Reworking an Antibody Interface on a Bacterial tRNA Pseudouridine Synthase

The target was a tRNA pseudouridine synthase from Flavobacteriaceae, shown here as a sequence that may be only one domain of the protein. Enzymes of this family convert particular uridines in tRNA into pseudouridine. The binder was an antibody Fv, made of a heavy and a light variable domain. Residues are numbered sequentially along each chain as shown, not by an antibody numbering scheme.

Target sequence: MACPEEVDLNHRLKTNKLRYFIELSYNGKNYHGWQIQPNAISIQEVLEQVLTTLLRTRIGVVGAGRTDAGVHATQIFAHFDSENSLDEKEFVYKLNSILPKTIVVANVSSV

Starting antibody: VH: EVKLLESGGGLVQPGGSQKLSCAASGFPFGYYAMSWVRQAPGKGLEWIGEIDPNGVLANYTPSLKDKFIISRDNAKNTLYLQMSKVRSEDTALYYCARSGREGLAYWGQGTTLTVSS VL: DIVMTQAAFSNPVTLGTSASISCRSSKSLVSQNGKTRLYWYLQKPGQSPQLLIYQLSNRFSGVPDRFSSSGSGTDFTLRISRVEAEDVGVYYCAQDLKYPHTFGGGTKLEIK

The two are predicted to dock like this:
């Protein structure tokens, strides 16, 4: 039987753990790679800003993998956590309407 | 060098409308969210709102969202604040600022709106 | 809305000594990825605000290392060692964790 503190901790962890994978691609040299770095904008920074705008709270994004489709485009897999469930197809549409044209989200799926 | 320059302030009658501009240069403007912040005479800073990089969605301080509209024209590197139904309490110095992971690291010099009859 | 609270004045300080400025938030500023979304700004007389500290404890480029910031999820302190005349102004804490973003009321630093 869980202690009151363990039940409370598990509840807080559960409310923070609706995890989604996001698949995206970008084309061009306008970014300094995936990772946030000083003095340069990155894919991660742009994506985190757009997710934050849509979800109205600061969203962190963690890279889960990437594939290079030749020298002209990069495909990236990442994940983020949402406090609320998402309509995945609607959310993809909203993301693509706000993201710069050089970044395209192909899919958002629950884990 | 990041530069932000506000304009469009001046004297406006109560109930009137005004549109402020913020000219941006020295960075890729369409990649950054942008914010408006105001400061009434002798008072502190008040966040007005923030608009996403593409200008599709803005978020506002709730008491201002029915009066103020933030927009941007990325082809002109310009941020806008449309104000309507202004009142004396809207008298303030209006700043634009670039949003980012470091917060509001770059500010303009501000433009003054004065609301009086 | 997250309310940011500061006293309007610090105790006046003697040049060359240390000052502390406190800020309290009505809710935790710790984001899902563990970053604390607290910021410090200085507005010198007649100037635009300038960023000092971002994400709790990181100094912005060009900010002297005599400025430091620490805190918990709701209680924050800006420390200024060896206060100089140019440090006079109003210090604002702020958060960008949730909309609307909010500033504290500002704390005026005065020199004796």
């Amino acid at each position: 039987m869980a202690c009151p503190e363990e039940v409370d901790l598990n509840h807080r962890l559960k409310t923070n753990k609706l995890r989604y994978f996001i698949e995206l691609s970008y084309n061009g040299k306008n970014y300094h790679g995936w990772q946030i770095q000083p003095n340069a904008i990155s894919i991660q920074e742009v994506l985190e800003q757009v997710l934050t705008t849509l979800l109205r709270t600061r969203i962190g994004v963690v890279g889960a993998g990437r594939t290079d489709a030749g020298v002209h485009a990069t495909q990236i897999f990442a994940h983020f956590d949402s406090e609320n469930s998402l309509d995945e197809k609607e959310f993809v549409y909203k993301l693509n309407s706000i993201l710069p044209k050089t970044i395209v989200v192909a899919n958002v799926s629950s884990v | 060098e990041v530069k932000l320059l506000e304009s469009g302030g001046g004297l406006v009658q109560p109930g009137g409308s005004q549109k402020l501009s913020c000219a941006a240069s020295g960075f890729p403007f369409g990649y950054y969210a942008m914010s408006w912040v105001r400061q009434a005479p002798g008072k502190g800073l008040e966040w007005i709102g923030e608009i996403d990089p593409n200008g599709v969605l803005a978020n506002y301080t709730p008491s201002l969202k029915d009066k103020f509209i933030i927009s941007r024209d990325n082809a002109k590197n310009t941020l806008y604040l449309q104000m309507s139904k202004v009142r004396s309490e809207d008298t303030a110095l209006y700043y634009c600022a670039r949003s980012g992971r470091e917060g509001l690291a770059y500010w303009g010099q501000g433009t003054t709106l004065t609301v009086s009859s | 809305d997250i309310v940011m609270t500061q006293a309007a004045f610090s105790n006046p300080v003697t040049l060359g000594t240390s000052a502390s400025i406190s800020c309290r938030s009505s809710k935790s500023l710790v984001s899902q990825n563990g970053k604390t979304r607290l910021y410090w700004y200085l507005q010198k007389p007649g100037q635009s605000p300038q960023l000092l500290i971002y994400q709790l404890s990181n100094r912005f480029s060009g900010v002297p290392d005599r400025f430091s910031s620490s805190g918990s999820g709701t209680d924050f302190t800006l420390r200024i060692s060896r206060v100089e005349a140019e440090d006079v102004g109003v210090y604002y804490c702020a958060q960008d964790l949730k909309y609307p973003h909010t500033f504290g009321g500002g704390t005026k630093l005065e020199i004796k």

Every structure and every ranking below came from computation; nothing was tested in the laboratory, so whether any of these antibodies really binds is unknown.

The site combined greasy patches with charged and polar ones. In the starting model, the heavy chain covered the target's I41, I98 and I36 and the helix residues Q49 and T53. Heavy Y31 and Y32, in CDR-H1, both lay against I41, with Y31 also reaching the target's N30 and Y31. In CDR-H2, heavy D52, N54 and V56 gathered around I98, L57 rested on T53, and N59 hydrogen-bonded to R56. Heavy R101, in CDR-H3, touched I36. The light chain worked the more polar side: its D96 formed a salt bridge with the target's R58, its L97 bonded to R58 backbone to backbone, its Y99 touched T53 and R56, and its Q32 met D81. Each design below was compared with the baseline, meaning the best design up to that point.

1. The first design carried a single swap, heavy P53Y. Its predicted affinity was far lower, and the baseline stayed as it was. Heavy P53 sits in CDR-H2, where it only grazed the target's Q49. With tyrosine there, the model gave no trustworthy placement of the antibody, so no new contacts could be read. Tyrosine is much bulkier than proline, and a likely reading is that the extra size was poorly accommodated.

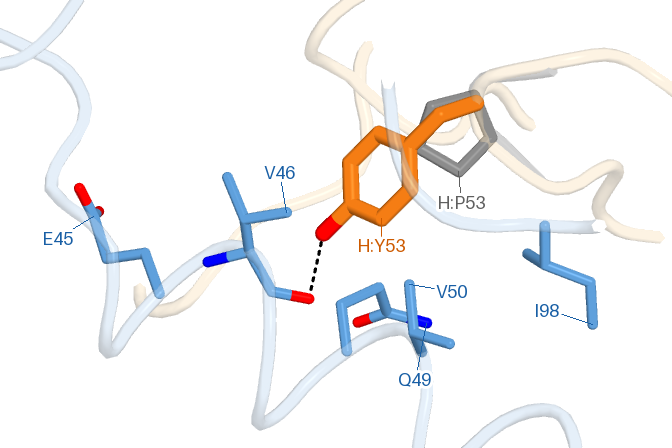
Heavy P53Y, with the old side chain in gray, the new one in orange and the target's residues, including Q49, V50 and I98, in blue. Each close-up shows one of several predicted models, with close polar atoms joined by dashes; some don't hold up in repeat predictions, and the text doesn't count them.

2. Two neighboring CDR-H1 residues changed together in heavy Y31R/Y32H. This design came out behind in the prediction, by a plain margin, and was not carried forward. Heavy Y31 had touched the target's N30, Y31 and I41; arginine kept only I41. Heavy Y32 had rested on I41, and histidine made little more than glancing contact with it. Both replacements are more polar than tyrosine, which probably suits a greasy residue such as I41 less well, though the pair cannot be separated.

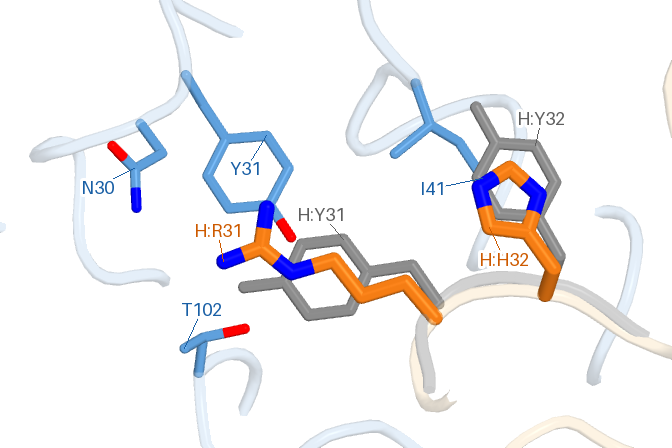
Heavy Y31R and Y32H beside the target's N30, Y31 and I41.

3. The next design combined heavy Y31L/A33S/L57S. The modelled interface deteriorated badly, and the baseline was retained. Before the swaps, heavy Y31 covered the target's N30, Y31 and I41, A33 touched Q49, and L57 lay against T53. Afterward the prediction offered no reliable arrangement, so the fate of each contact is unknown. Serine offers less greasy surface than leucine, which may have mattered at position 57, but three simultaneous changes leave the blame unassigned.

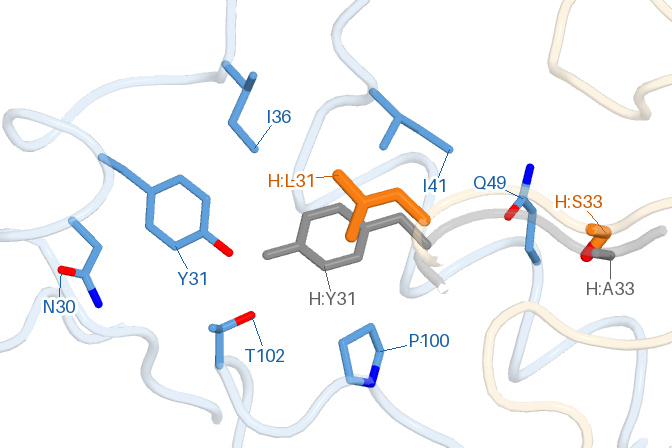
Heavy Y31L and A33S near the target's Y31, I41 and Q49.

4. Here the only swap was light Q32L, in CDR-L1. Predicted affinity was higher, and the design became the new baseline. Light Q32 had touched only the target's D81. Leucine lay against K17, D81, S82 and E83, and the backbone at position 32 formed a hydrogen bond to K17. Leucine cannot pair with those charges, so the gain more likely reflects the broader contact. Because the swap was made alone, the improvement can be credited to it.

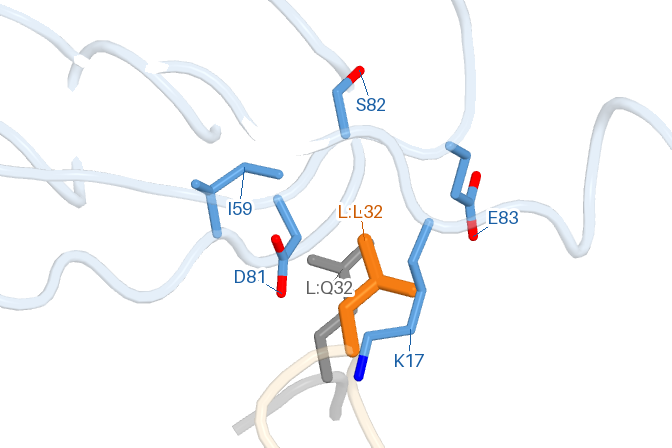
Light Q32L among the target's K17, D81, S82 and E83.

5. Heavy D52K, again a lone swap, reversed the charge of a CDR-H2 residue. It was expected to hurt severely, and the baseline was kept. Heavy D52 had rested against the target's I98. With lysine in its place, the model no longer settled on a credible pose. The contacts do not explain why the loss was so large; the swap changed both charge and length, and either might be responsible.

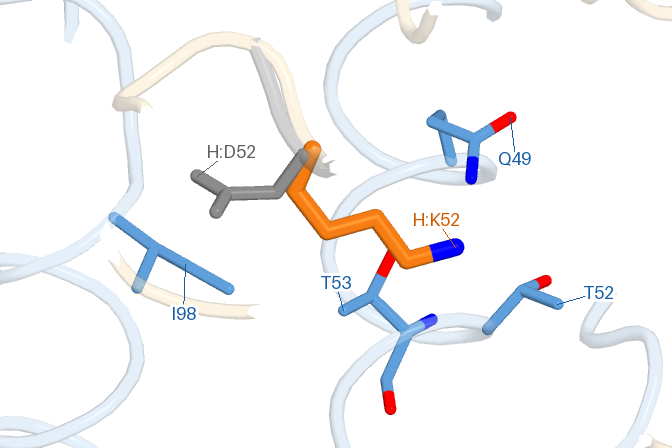
Heavy D52K laid onto the earlier design's pose, near the target's Q49, T53 and I98.

6. One swap on each chain made up the next design: heavy P53L and light R37Q. It came out ahead in the prediction and became the baseline. Heavy P53, which now touched the target's Q49, gave way to a leucine that lay against P100, a greasy side chain meeting a greasy residue. In CDR-L1, light R37 had sat against the target's R58 with the same positive charge; glutamine kept the contact without that charge. Relief of this repulsion is a plausible contribution, but the two swaps were never tested apart.

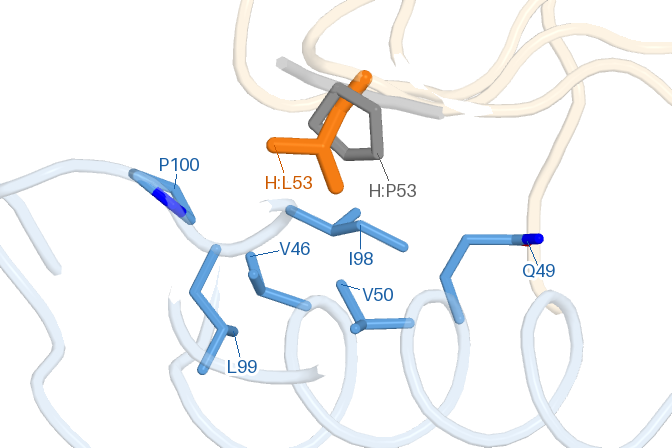
Heavy P53L with the target's Q49, I98, L99 and P100.

7. Heavy Y31W/Y32F/R101F placed three aromatic side chains in CDR-H1 and CDR-H3. Predicted affinity was far lower, so the baseline did not change. The antibody took up a shifted position on the target. Heavy Y31 had touched the target's Y31, I41 and P100, and Y32 had touched I41; neither replacement held a lasting contact. Heavy R101 had met I36, whereas F101 touched T57 and bonded to R56 backbone to backbone. On the light chain, L32 lost E83, D96 lost its backbone bond to R58, and K98 lost its hydrogen bond to T57. Those losses fit the poor ranking, but no single swap can be held responsible.

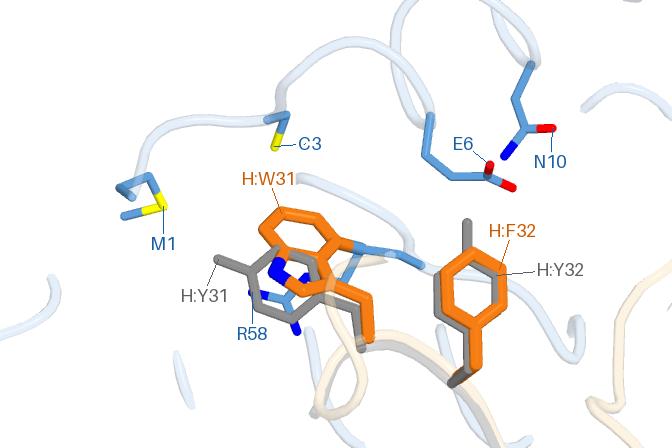
Heavy Y31W and Y32F, with the old binder laid onto the new pose, near the target's M1, E6, N10 and R58.

8. The swaps here were heavy L57R, light L32K and light L97F. The modelled interface was much worse, and the design was set aside. Its pose had shifted too. Heavy R57 actually reached more of the target than leucine had, touching T53, L54 and I98. Light F97 kept the backbone bond to R58 and also touched that residue. Light K32 formed a salt bridge with D81 but gave up the backbone bond to K17 and the contacts with S82 and E83, while light K98 lost its bond to T57. Lysine's positive charge close to K17 may have been unfavorable, though the other two swaps could also have contributed.

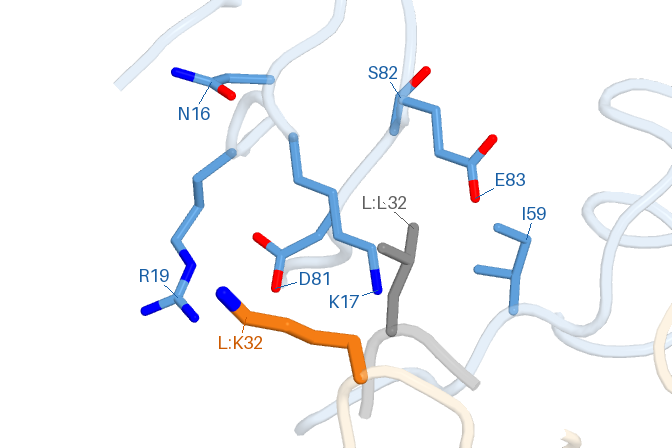
Light L32K around the target's K17, D81, S82 and E83.

9. Three swaps came together in heavy Y31L/R101Y and light H101Y. The design was predicted to bind better than the baseline, which it replaced. Heavy L31 kept all three of tyrosine's contacts, with the target's Y31, I41 and P100. Heavy R101 had touched only I36; tyrosine touched I36, Q37 and E45, and its backbone bonded to E45. Light H101, in CDR-L3, had only brushed R58, while Y101 formed a hydrogen bond to it. Light Y99 gained a bond to T53, and K98 lost one to T57. The wider contact at heavy 101 may have helped, but the credit belongs to the set. Y31L had also appeared in a losing trio, so its effect evidently depends on its company.

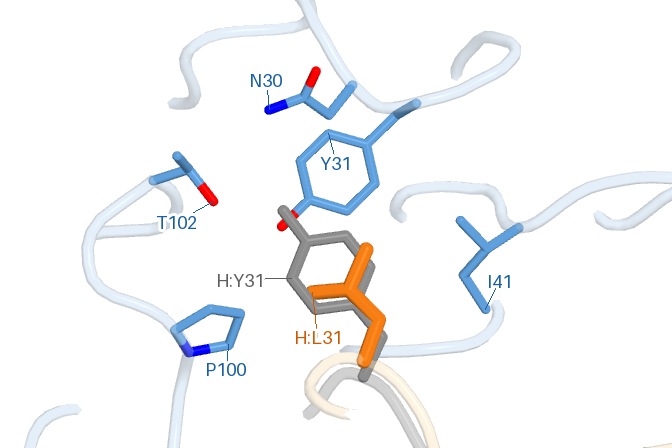
Heavy Y31L beside the target's Y31, I41 and P100.

10. Heavy L31E was joined by light D96Y and light L97H. This combination was expected to hurt greatly, and the baseline held. Heavy L31 had covered the target's Y31, I41 and P100; light D96 had paired with R58 through both a salt bridge and a backbone hydrogen bond; and light L97 had made backbone bonds to T57 and R58. No dependable pose emerged, so none of these contacts could be followed. A negative charge set against I41 and P100 is one probable handicap, but the three swaps remain entangled.

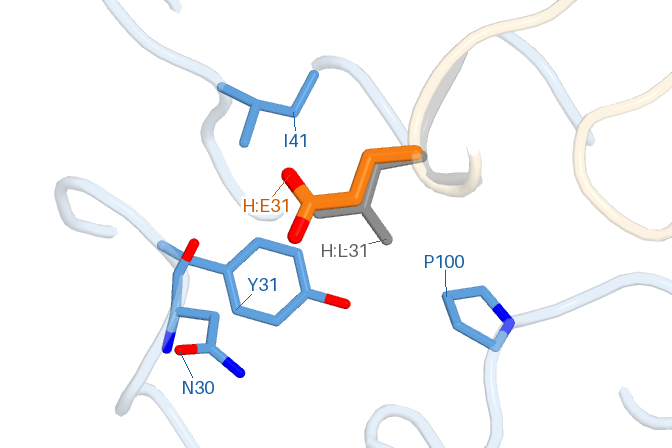
Heavy L31E laid onto the earlier design's pose, facing the target's Y31, I41 and P100.

11. Two modest-looking changes formed the design heavy Y32F/L57T. It fell far behind in the prediction, leaving the baseline in place. Heavy Y32 had rested on the target's I41 and L57 on T53; once both were altered, the model could not place the antibody with confidence. Phenylalanine keeps tyrosine's ring but lacks its hydroxyl, and threonine is smaller and more polar than leucine. Loss of greasy surface at position 57 is a possible cause, but the pair does not show which swap mattered.

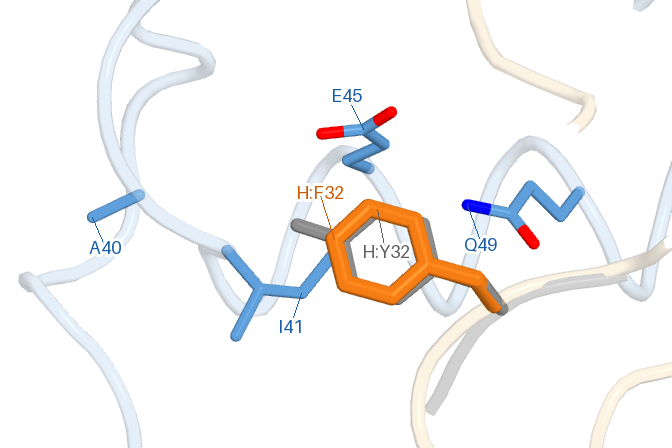
Heavy Y32F laid onto the earlier design's pose, near the target's I41, E45 and Q49.

12. Light D96N removed a negative charge from CDR-L3 and changed nothing else. Predicted affinity was essentially unchanged, and the baseline stayed. Aspartate had paired with the target's R58 through a salt bridge and a backbone hydrogen bond. Asparagine, which is uncharged, lost the salt bridge but kept the backbone bond. The surviving bond may account for much of what this position contributed in the model.

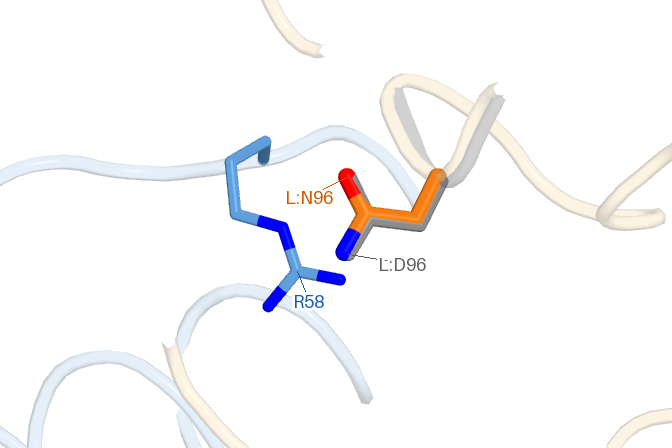
Light D96N facing the target's R58.

13. Heavy Y32L/Y101R altered CDR-H1 and CDR-H3 together. The modelled interface deteriorated, and the baseline was retained. Heavy L32 still touched the target's I41, and heavy P28 now reached it as well. At position 101, arginine kept I36 but lost Q37, E45 and the backbone bond to E45. Light N33 also let go of G60. The contacts shed at heavy 101 offer a reasonable explanation. Arginine could in principle have paired with the negative E45, yet the model showed no such pairing.

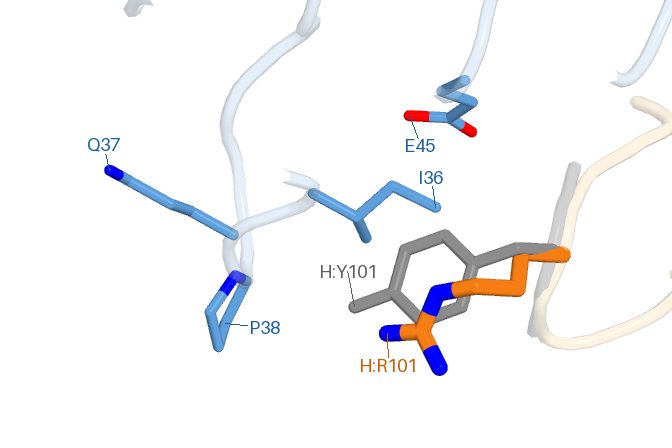
Heavy Y101R near the target's I36, Q37 and E45.

14. Heavy Y32L returned, this time with light L32E and light K98D. Predicted affinity was lower, and the design was not adopted. Heavy L32 again held I41, with P28 joining it, and heavy Y101 gained a hydrogen bond to the backbone of the target's Q37. Light E32 formed a salt bridge with K17 but lost the backbone bond there and sat near the like-charged E83. Light K98 had formed a salt bridge with E83; aspartate had only a hydrogen bond to T57. Adding negative charge around E83 was probably unhelpful, though heavy Y32L may share the blame.

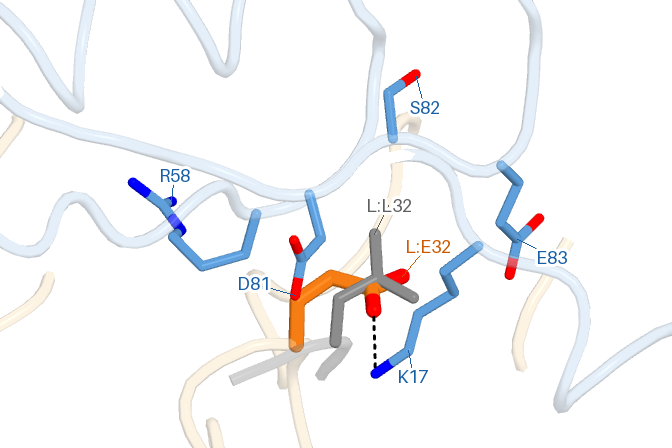
Light L32E among the target's K17, D81, S82 and E83.

15. The swaps heavy N54Y and light N33H were tried as a pair. The prediction put the design level with the baseline, which therefore stayed. Heavy N54, in CDR-H2, had used its side chain to bond to the backbone of the target's I98 and L99. Tyrosine bonded instead to the backbone of K101 and lay against L99 and P100. Light H33 touched G60 just as asparagine had. One set of contacts seems to have stood in for another, although opposing effects from the two swaps cannot be excluded.

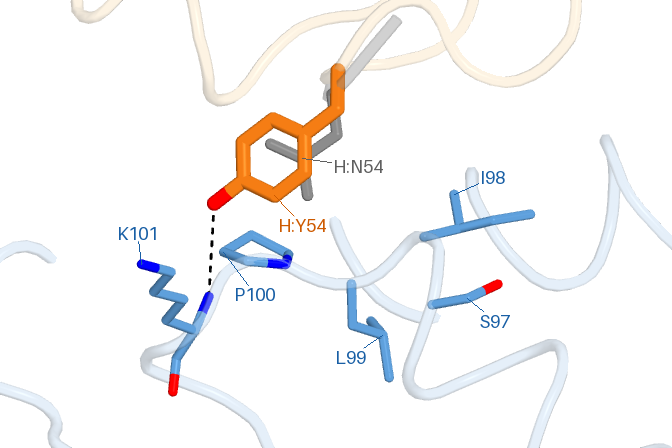
Heavy N54Y along the target's I98, L99, P100 and K101.

16. Heavy A33F and light L32R were introduced together. The result was a much lower predicted affinity, and the baseline was unchanged. Heavy A33 had barely met the target's Q49, while light L32 had covered D81, S82 and E83 and bonded to K17 through its backbone. The model found no convincing pose for the pair. Arginine brings a positive charge close to K17, a likely source of strain, but the much larger side chain at heavy 33 may have done as much harm.

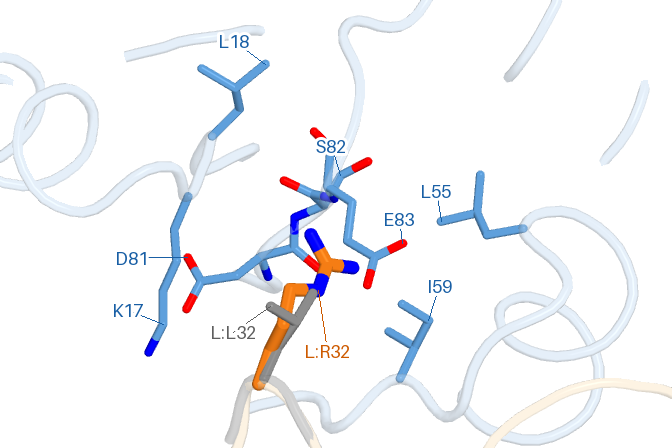
Light L32R laid onto the earlier design's pose, near the target's K17, D81, S82 and E83.

17. In heavy L53Y and light L97D, one loop residue changed on each chain. The design came out far behind in the prediction, and the baseline remained. At heavy 53 the contacts had grown: leucine touched only the target's P100, while tyrosine touched V50, I98, L99 and P100 and bonded to the backbone of I98 and L99. Light D97 kept its backbone bonds to T57 and R58, and K98 gained a bond to T57. Elsewhere, however, light L32 lost its bond to K17 and its contact with D81, and light N33 lost G60. Those losses may be part of the answer, but the local contacts alone do not explain so large a drop.

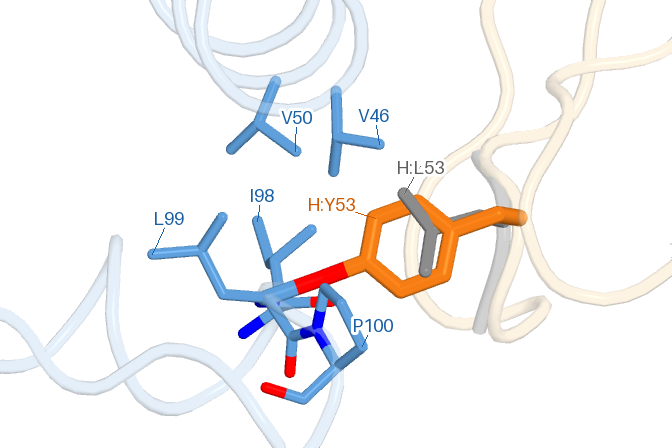
Heavy L53Y against the target's V50, I98, L99 and P100.

18. The swap heavy V56W enlarged a CDR-H2 side chain. On its own it was predicted to make no real difference, and the baseline was kept. Valine had touched the target's I98; tryptophan touched I98 and S97. Heavy N54 changed partners as well, gaining a bond to the backbone of S97 and losing the one to L99. The extra aromatic surface was tolerated but brought no clear predicted benefit, perhaps because one contact was traded for another.

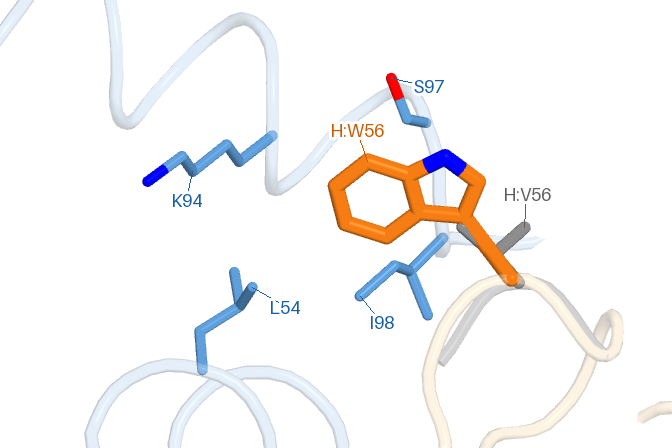
Heavy V56W beside the target's S97 and I98.

The best design overall was the one from the ninth trial. It differed from the starting antibody by heavy Y31L/P53L/R101Y and light Q32L/R37Q/H101Y, and its predicted affinity was far higher than the start's.

Final antibody: VH: EVKLLESGGGLVQPGGSQKLSCAASGFPFGLYAMSWVRQAPGKGLEWIGEIDLNGVLANYTPSLKDKFIISRDNAKNTLYLQMSKVRSEDTALYYCARSGYEGLAYWGQGTTLTVSS VL: DIVMTQAAFSNPVTLGTSASISCRSSKSLVSLNGKTQLYWYLQKPGQSPQLLIYQLSNRFSGVPDRFSSSGSGTDFTLRISRVEAEDVGVYYCAQDLKYPYTFGGGTKLEIK

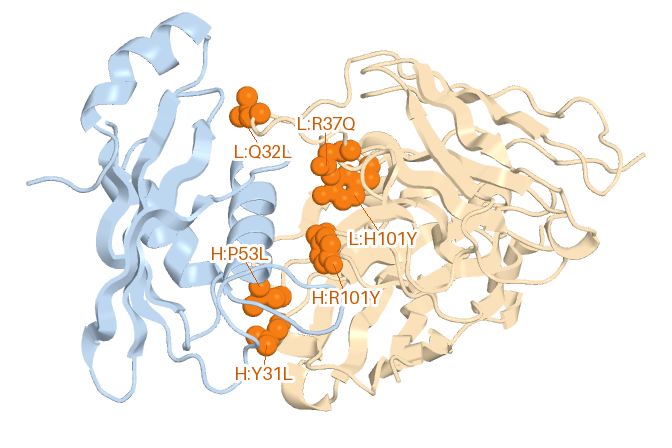
The whole final complex, with the target in pale blue, the binder in pale orange and the side chains that differ from the start shown as orange spheres.

What this target wants from a binder, as far as the predictions go, is a snug, mostly greasy heavy chain beside a light chain whose charges are carefully placed. In CDR-H1, the predictions favored an uncharged, greasy side chain at heavy 31, facing the target's I41 and P100. Leucine served there in the best design, while arginine and glutamate appeared only in losing combinations. Tyrosine was the safest choice at heavy 32: histidine, phenylalanine and leucine all lost, though always alongside other swaps. Alanine at heavy 33 is also best left alone, with the same caution.

In CDR-H2, aspartate at heavy 52 should stay, since lysine alone was very costly. Leucine suited heavy 53, facing P100, in a winning pair, whereas tyrosine lost there both alone and in company. Leucine at heavy 57, against T53, outlasted serine, threonine and arginine, none of them tested singly. Heavy 54 and 56 looked more forgiving. In CDR-H3, tyrosine at heavy 101 reached I36, Q37 and E45, and arginine gave up much of that contact.

On the light chain, the clearest lesson is leucine at position 32, which improved the prediction by itself. Lysine, arginine and glutamate there each formed part of a losing design, in a spot where K17, D81 and E83 put both charges close together. Near R58, the predictions favored avoiding another positive charge at light 37 and placing tyrosine at light 101, though each arrived with other swaps. Light 96 accepted either aspartate or asparagine, which suggests that its backbone bond to R58 matters more than its charge. Light 97 also bonds through its backbone, yet every design that changed it lost, so leucine is the cautious choice. The broadest warning is that more contacts at one residue did not guarantee a better prediction: a swap has to leave the rest of the interface in place.